# Substitutions in an antibody against a Pseudomonas peptidase

The target is a C1 family peptidase from Pseudomonas aeruginosa, or possibly one domain of it: MSGDPTDIASLIRAGRAVGLGLRVTQEFFDPVAGVVPYSEEVMPSILHAVVAVGVGRKEGEVVPWFYVRNSWGPTWGQQGHAWISGEYVAAHAACAFGVDHGQNHRQ

The starting binder is an antibody Fv: VH: EVQLVESGGGLVQPGGSLRLSCAASGFTSDINIYHWVRQSPGKGLEWVARIIADSVFTRYADSVKGRFTISADTSKNTAYLQMNSLRAEDTAIYYCSRAAPPEPTILSYWGQGTLVTVSS VL: DIQMTQSPILLSASVGDRVTITCRASQDISNNLAWYQQRTNGSPRLLIYSANTLQSGVPSRFSGSRSGTDFTLTISSLQPEDEADYYCQQFYNRPLTFGAGTKVEIK

Here is the predicted structure of the unmutated complex.
């Protein structure tokens, strides 16, 4: 499944959590006030999995924001969660997959 | 079984330079985050710098920006602190510390420290 | 920068006493506070993180609590090996900052 923010948002609105393989920026390591904005530079050779569990939109913005659960403990972000910009996801998500009932691939 | 060993401290004149090393062993994480924290005689602890190994992702305390450079060599499991334009107020025991996976910001492991003395 | 104010600076107590050390943050830091012990001629040792989570291998007589921006380290029954300096440290925002320390002496 592609990392298109629109497709991911549609799945979350339908009640599905979406796994994301992200390339990580410096801001991902230390989010400010639970927010990970877009930035261009990524750590080479690292693909890190998070679970997108919510979606929101700032007034006036076209691209949504994703509420993700990370595996780096409760001190990362706000109780292990952060808002990641849809711009971040569009640029840096290498893969996406559903997590509600296993893989999002039909047999 | 995890260990951090600092080295490279010593006596240096103001304006001089030193390079500290932190050799790590027994760590198995894909992400290696090194911190330098210093402790001045009669003072508390002061965070100095952090690097996420093999990246451009560094952060520095304002008191050392432009003078100190943190770096790391993952192939040697070693972090470095290049200290230039040293001042008397840089006199301290310098500790290397690492976060434990999965928490990247908690200083879970500490070395024994290496003493830096800046004096005429 | 977030300032961490510790009190008392010096605490003298007997073996078996209940000991309380406080730390106040200059702003809200959520639960993003750690406590360290440093014995004479030793390195800092992590005791507690996330305000109240005991690090593996730390005796259960140590505990932490939070009330707003006030944080407390408690030693329920002071032991001789607890004679040390104790530091709080916030990891809510950069730069990481420490309290000035509390020296605990055995009478």
């Amino acid at each position: 499944m592609s990392g298109d923010p629109t497709d991911i948002a549609s799945l979350i609105r339908a009640g599905r959590a979406v796994g994301l393989g992200l390339r990580v920026t410096q801001e991902f390591f230390d989010p400010v006030a639970g927010v990970v904005p877009y930035s261009e530079e990524v750590m080479p050779s690292i693909l890190h999995a998070v679970v997108a569990v919510g979606v929101g939109r700032k007034e006036g913005e076209v691209v949504p924001w994703f509420y993700v659960r990370n595996s780096w403990g409760p001190t990362w972000g706000q109780q292990g969660h952060a808002w990641i910009s849809g711009e971040y996801v569009a640029a840096h998500a290498a893969c996406a997959f559903g997590v509600d009932h296993g893989q999002n691939h039909r047999q | 079984e995890v260990q951090l060993v600092e080295s490279g401290g010593g006596l240096v004149q103001p304006g001089g330079s030193l390079r500290l090393s932190c050799a790590a062993s027994g760590f198995t994480s894909d992400i290696n985050i090194y911190h330098w924290v210093r402790q001045s005689p009669g003072k508390g602890l002061e965070w100095v710098a952090r690097i996420i190994a093999d990246s451009v992702f560094t952060r520095y305390a304002d008191s050392v920006k432009g003078r100190f450079t943190i770096s790391a060599d993952t192939s040697k499991n070693t972090a470095y602190l290049q200290m230039n334009s040293l001042r008397a107020e840089d006199t301290a025991i310098y500790y290397c510390s690492r976060a434990a996976p999965p928490e990247p910001t908690i200083l879970s492991y500490w070395g024994q420290g290496t003493l830096v003395t800046v004096s005429s | 920068d977030i300032q961490m104010t510790q009190s008392p600076i010096l605490l003298s107590a007997s073996v078996g006493d209940r000991v309380t050390i406080t730390c106040r943050a200059s702003q809200d830091i959520s639960n993003n506070l750690a406590w360290y012990q440093q014995r004479t001629n030793g390195s800092p040792r992590l005791l507690i993180y996330s305000a109240n989570t005991l690090q593996s291998g730390v005796p259960s007589r140590f505990s932490g609590s939070r009330s707003g921006t006030d944080f407390t380290l408690t030693i329920s029954s002071l032991q001789p090996e607890d004679e040390a300096d104790y530091y709080c440290q916030q990891f809510y925002n950069r730069p990481l900052t420490f309290g000035a320390g509390t020296k605990v002496e055995i009478k």

Residues are numbered sequentially along each chain, not by an antibody scheme. All structures and binding effects here are a prediction model's presumably reasonable guesses, and none has been measured.

The site consists mostly of loops beside a short helical stretch containing target Q26 and F29. Heavy-chain side chains cover the hydrophobic target residues F29, M43 and W72, arginines from both chains pair with target D30, and both CDR3 loops reach target T75. Each round alters the parent sequence, meaning the best design so far, and is judged against it.

## Round 1: heavy-chain I52L/R59S

In CDR-H2, I52 rests against target F29 and M43, while R59 touches target Q26 and forms a salt bridge with target D30. By the model, the variant is far less likely to bind, and the parent stays. No reliable pose emerges. Serine cannot keep the charge pair and leucine branches differently from isoleucine, so either could be responsible.

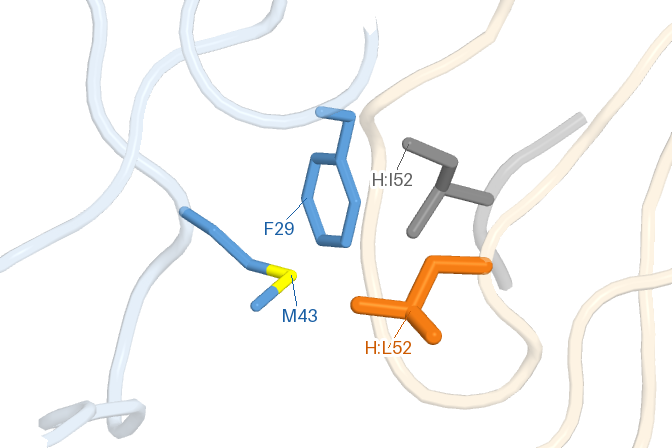
Heavy-chain I52L is shown near target F29 and M43, with the old side chain gray, the new one orange and target residues blue. These views use one predicted model apiece and draw its polar contacts as dashes; the text goes by what most predictions agree on, which may be fewer bonds.

## Round 2: heavy-chain I106L / light-chain R94F

Heavy-chain I106 contacts target T75, and light-chain R94, in CDR-L3, makes a salt bridge with target D30. Predicted binding becomes far less likely, so both substitutions are dropped. The new contacts are uncertain. Phenylalanine offers the aspartate no positive charge, a plausible cost, although the leucine may contribute too.

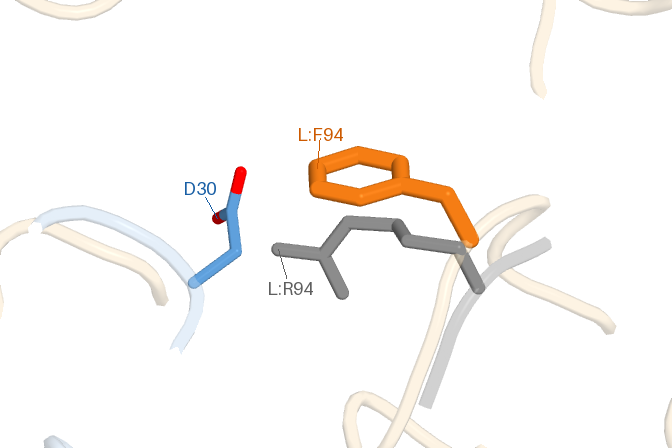
Light-chain R94F is shown beside target D30.

## Round 3: heavy-chain F57R / light-chain N32S

Heavy-chain F57, in CDR-H2, lies among target T25, Q26, F29, E41, V42 and M43, whereas light-chain N32 only grazes target T75. The model finds this pair far less likely to bind, and it is discarded. The antibody has no dependable placement. Flexible, charged arginine is probably a poor replacement for a well-surrounded ring, but its effect is not isolated.

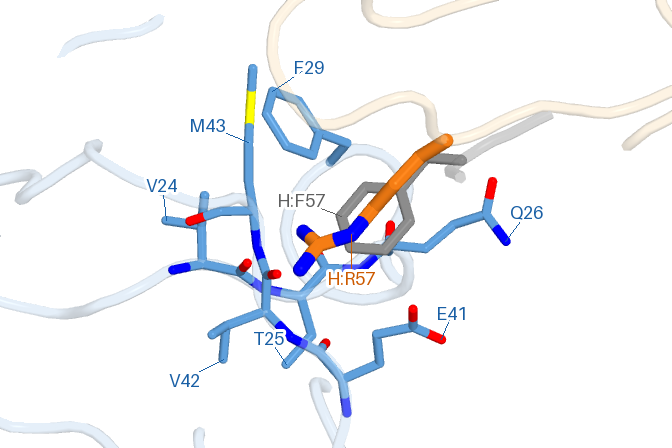
Heavy-chain F57R is overlaid on the parent pose among target residues including Q26, F29, E41 and M43.

## Round 4: heavy-chain D30N / light-chain N93H

Heavy-chain D30, in CDR-H1, has no consistent partner on the target, and light-chain N93, in CDR-L3, just brushes target V32. The variant is predicted to be less likely to bind, leaving the parent in place. Its pose is unresolved, and such sparse original contacts do not explain the decline.

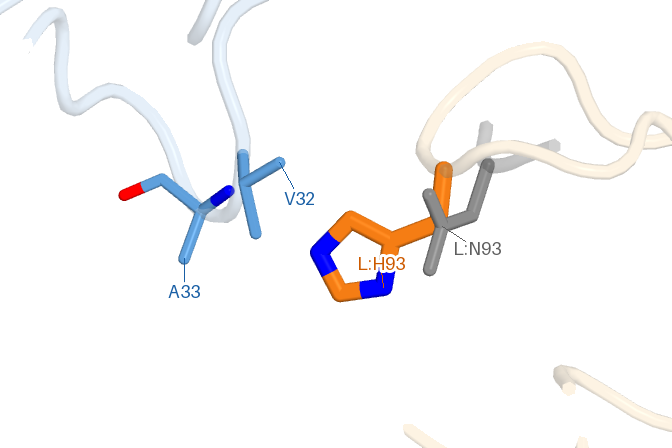
Light-chain N93H is shown with target V32 and A33.

## Round 5: heavy-chain T58I

T58, in CDR-H2, hydrogen-bonds to target Q26 through its backbone. With isoleucine here, the model rates binding less likely, so threonine stays. No clear pose results. Isoleucine has the same backbone groups, so any harm is presumably indirect, perhaps through a change in the loop's shape.

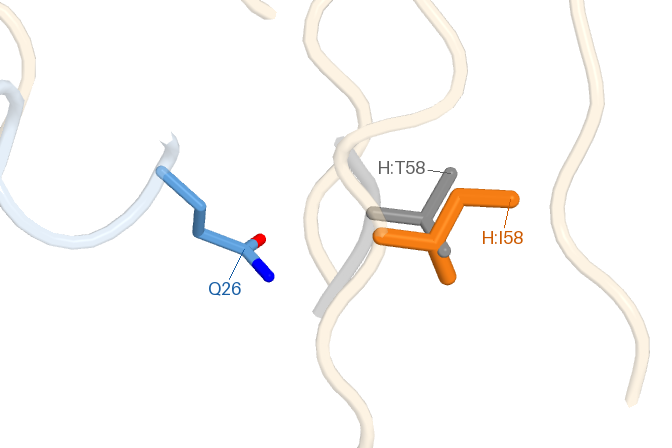
Heavy-chain T58I is shown next to target Q26.

## Round 6: heavy-chain I52N/P102I

I52 meets target F29 and M43, and P102, in CDR-H3, leans on target W72. The computed result is an antibody far less likely to bind, and neither substitution is kept. Its contacts cannot be assigned. Asparagine puts a polar amide by a hydrophobic patch, and removing proline may loosen the loop; either might account for the loss.

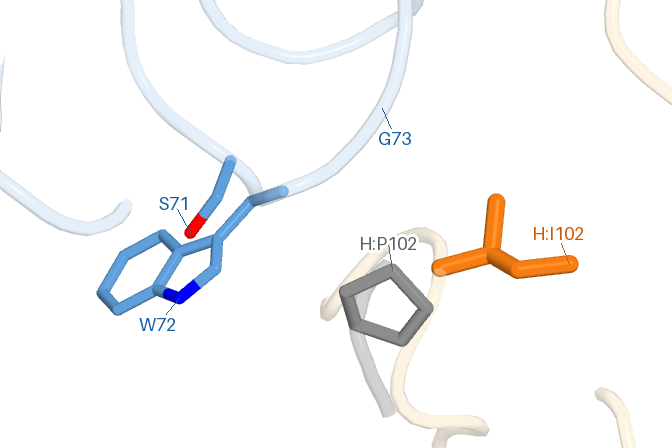
Heavy-chain P102I is overlaid on the parent pose near target S71, W72 and G73.

## Round 7: light-chain S50I

S50, in CDR-L2, scarcely reaches target P74 and T75. By the model, the variant is more likely to bind, and it becomes the parent sequence.

Isoleucine sits against both residues, probably because its larger nonpolar side chain suits the proline ring and threonine methyl group. Elsewhere, heavy-chain E103 now touches and hydrogen-bonds to target T75, and light-chain S30 meets target Q78, suggesting a closer fit along this target loop.

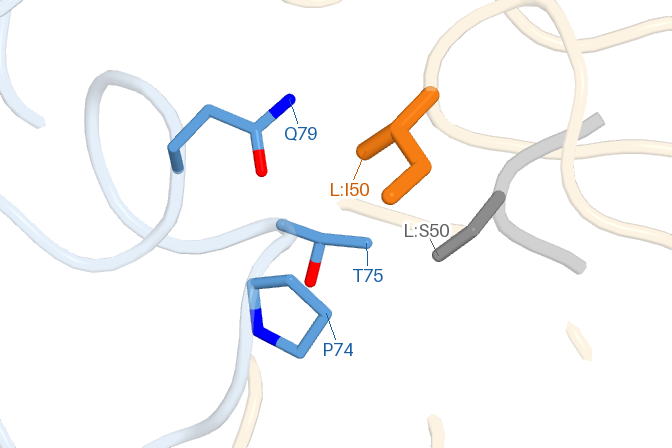
Light-chain S50I is shown with target P74, T75 and Q79.

## Round 8: light-chain Y49G

Y49 is a framework residue lying against target T75. Its replacement makes binding less likely in the prediction, so tyrosine is retained. Glycine hardly reaches the threonine, and light-chain S30 loses target Q78. The ring seems to help support this loop, a reminder that framework residues can belong to an interface.

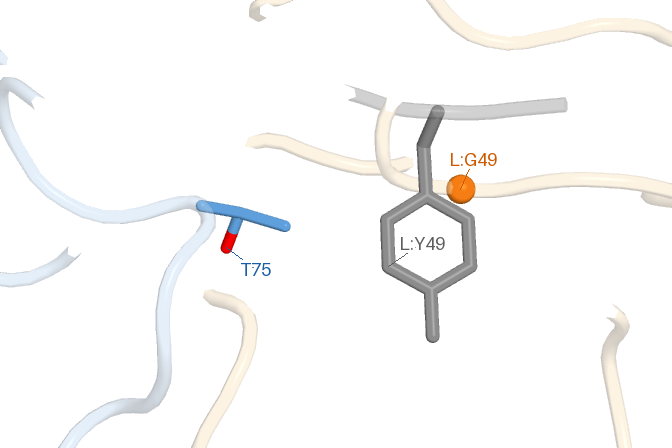
Light-chain Y49G is shown beside target T75.

## Round 9: heavy-chain E103L/P104V

In CDR-H3, E103 touches and hydrogen-bonds to target T75, while P104 contacts target F29, W72 and W76. The model judges the variant far less likely to bind, and it is set aside.

Leucine only skims target W72 and T75, and valine keeps just target F29. Light-chain S30, N32 and Y49 also lose their respective contacts with target Q78, G77 and T75. Leucine's inability to make a side-chain hydrogen bond is a likely factor, though the two substitutions are not separated.

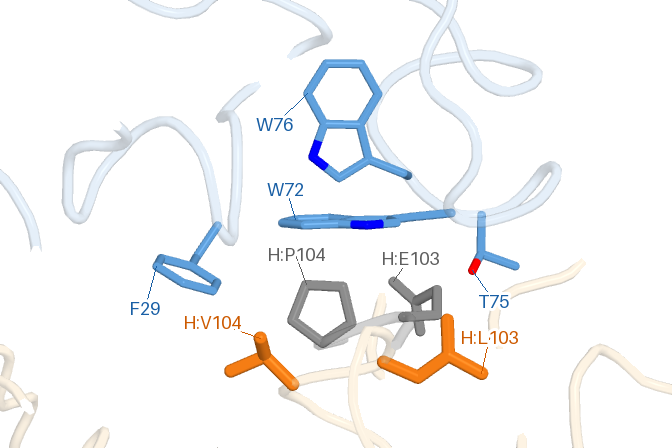
Heavy-chain E103L/P104V is shown with target F29, W72, T75 and W76.

## Round 10: heavy-chain P101I/E103L

P101 makes no lasting target contact, while E103 holds its hydrogen bond to target T75. This combination is computed to be far less likely to bind, and the parent stands. The model settles on no pose. Two losses sharing E103L strengthen the suspicion that glutamate matters, but replacing the proline could also disturb CDR-H3.

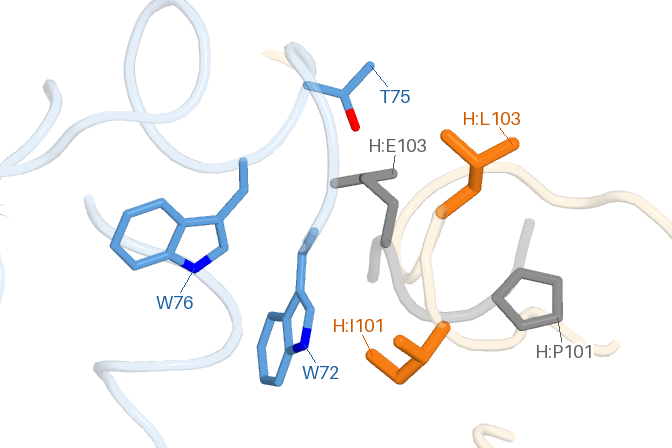
Heavy-chain P101I/E103L is shown with target W72, T75 and W76.

## Round 11: heavy-chain T105H

T105, in CDR-H3, lightly touches target F29, D30 and T75. Histidine leaves the antibody far less likely to bind, according to the model, and is not adopted. Without a trustworthy pose the cause is uncertain, but the ring may be too bulky here. Light contact need not mean spare room.

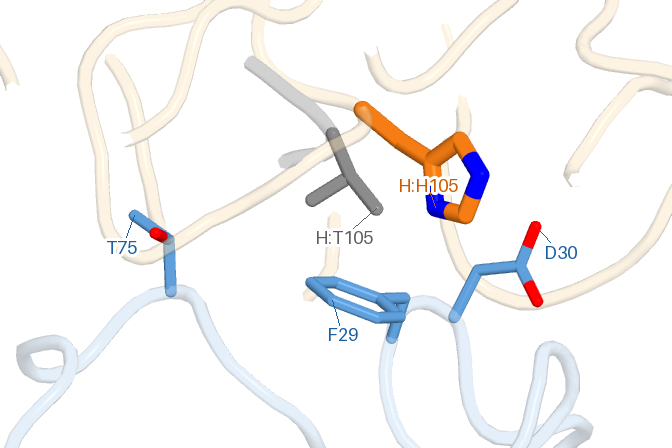
Heavy-chain T105H is overlaid on the parent pose near target F29, D30 and T75.

## Round 12: heavy-chain S55G / light-chain I50R

Heavy-chain S55 contacts target M43, and light-chain I50 covers target P74 and T75. The predicted chance of binding falls sharply, so the parent is unchanged. No convincing arrangement is found. Arginine brings charge where a nonpolar side chain helps in round 7, and glycine may make CDR-H2 too flexible; their shares are unknown.

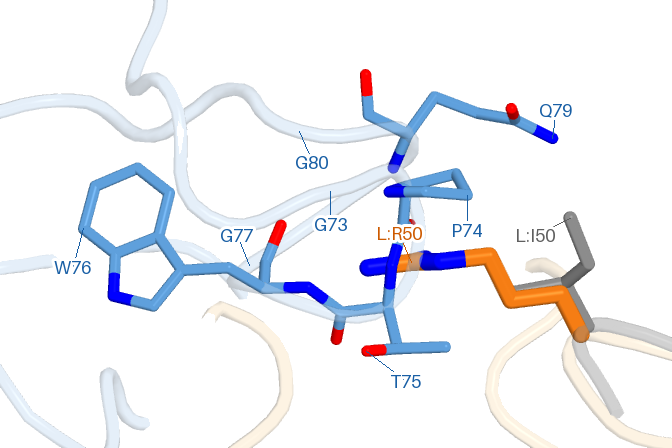
Light-chain I50R is overlaid on the parent pose beside the target loop containing P74, T75 and Q79.

## Round 13: heavy-chain F57W/P104V

F57 nestles among target T25, Q26, F29, E41, V42 and M43, and P104 meets target F29, W72 and W76. By the model, this variant is far more likely to bind. Both substitutions join light-chain S50I in the parent sequence.

Tryptophan keeps all of phenylalanine's neighbors and adds a hydrogen bond to target E41, presumably through its ring NH. Valine rests on target W72 alone. Heavy-chain I31 and I33 pick up target W72 and F29 respectively, and heavy-chain E103 gains a hydrogen bond to the backbone of target T75. Meanwhile, heavy-chain T58 loses its bond to target Q26, and heavy-chain P102 leaves target W72.

A larger ring with a hydrogen-bond donor is an appealing explanation, but neither substitution is tested alone. P104V also appears in the round 9 loss, so its own effect remains open.

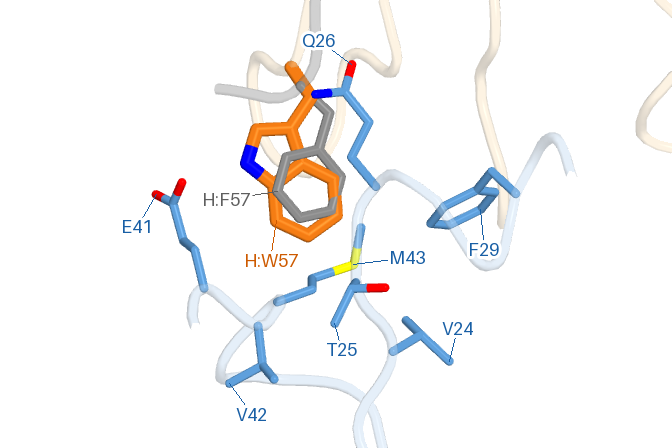
Heavy-chain F57W is shown among target residues including Q26, F29, E41 and M43.

## Round 14: heavy-chain I52Y

In the current parent, I52 lies against target F29. The model makes the tyrosine variant far less likely to bind, so isoleucine remains. Tyrosine reaches target M43 as well as F29, but heavy-chain R50 loses its packing against target Q26. Light-chain R94 also loses target V32 and its hydrogen bond to the backbone of target D30. The bulky ring may gain local contact by nudging the wider interface out of place.

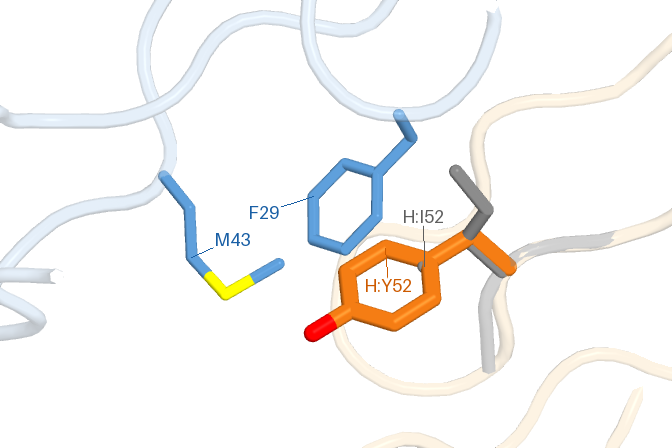
Heavy-chain I52Y is shown with target F29 and M43.

## Round 15: light-chain N31Y

N31, in CDR-L1, makes glancing contact with target Q79. The variant is predicted to be about as likely to bind as the parent, which is kept. Tyrosine's contact is similarly faint, suggesting an edge position that accepts bulk without benefiting from it.

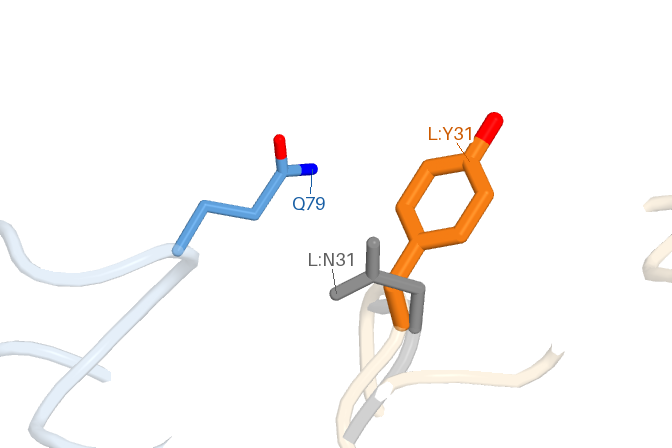
Light-chain N31Y is shown near target Q79.

## The resulting design

The best design carries heavy-chain F57W/P104V and light-chain S50I, and by the model it is far more likely to bind than the starting antibody.

Its sequence is: VH: EVQLVESGGGLVQPGGSLRLSCAASGFTSDINIYHWVRQSPGKGLEWVARIIADSVWTRYADSVKGRFTISADTSKNTAYLQMNSLRAEDTAIYYCSRAAPPEVTILSYWGQGTLVTVSS VL: DIQMTQSPILLSASVGDRVTITCRASQDISNNLAWYQQRTNGSPRLLIYIANTLQSGVPSRFSGSRSGTDFTLTISSLQPEDEADYYCQQFYNRPLTFGAGTKVEIK

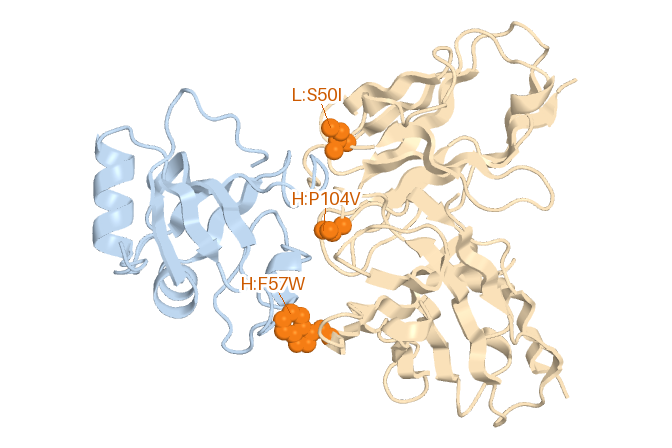
The final complex is shown with the target pale blue, the binder pale orange, and heavy-chain F57W/P104V and light-chain S50I as orange spheres.

## What this target wants from a binder

Around target F29, E41 and M43, the predictions favor a large aromatic at heavy-chain 57, with tryptophan also supplying a hydrogen bond, and isoleucine at heavy-chain 52. In the best design, nonpolar heavy-chain I31 and V104 cover target W72. Target D30 is met by positive charge from heavy-chain R50 and R59 and light-chain R94, although no round isolates these arginines.

Around target P74 and T75, the model prefers hydrophobic cover from light-chain I50 and Y49, apparently together with a hydrogen-bonding side chain such as glutamate at heavy-chain 103.

The predictions argue against bulky rings at heavy-chain 52 and 105, isoleucine at heavy-chain 58, and removing the ring at light-chain 49. Paired substitutions also caution, less directly, against arginine at heavy-chain 57 or light-chain 50, leucine at heavy-chain 103, and giving up the salt bridges to target D30.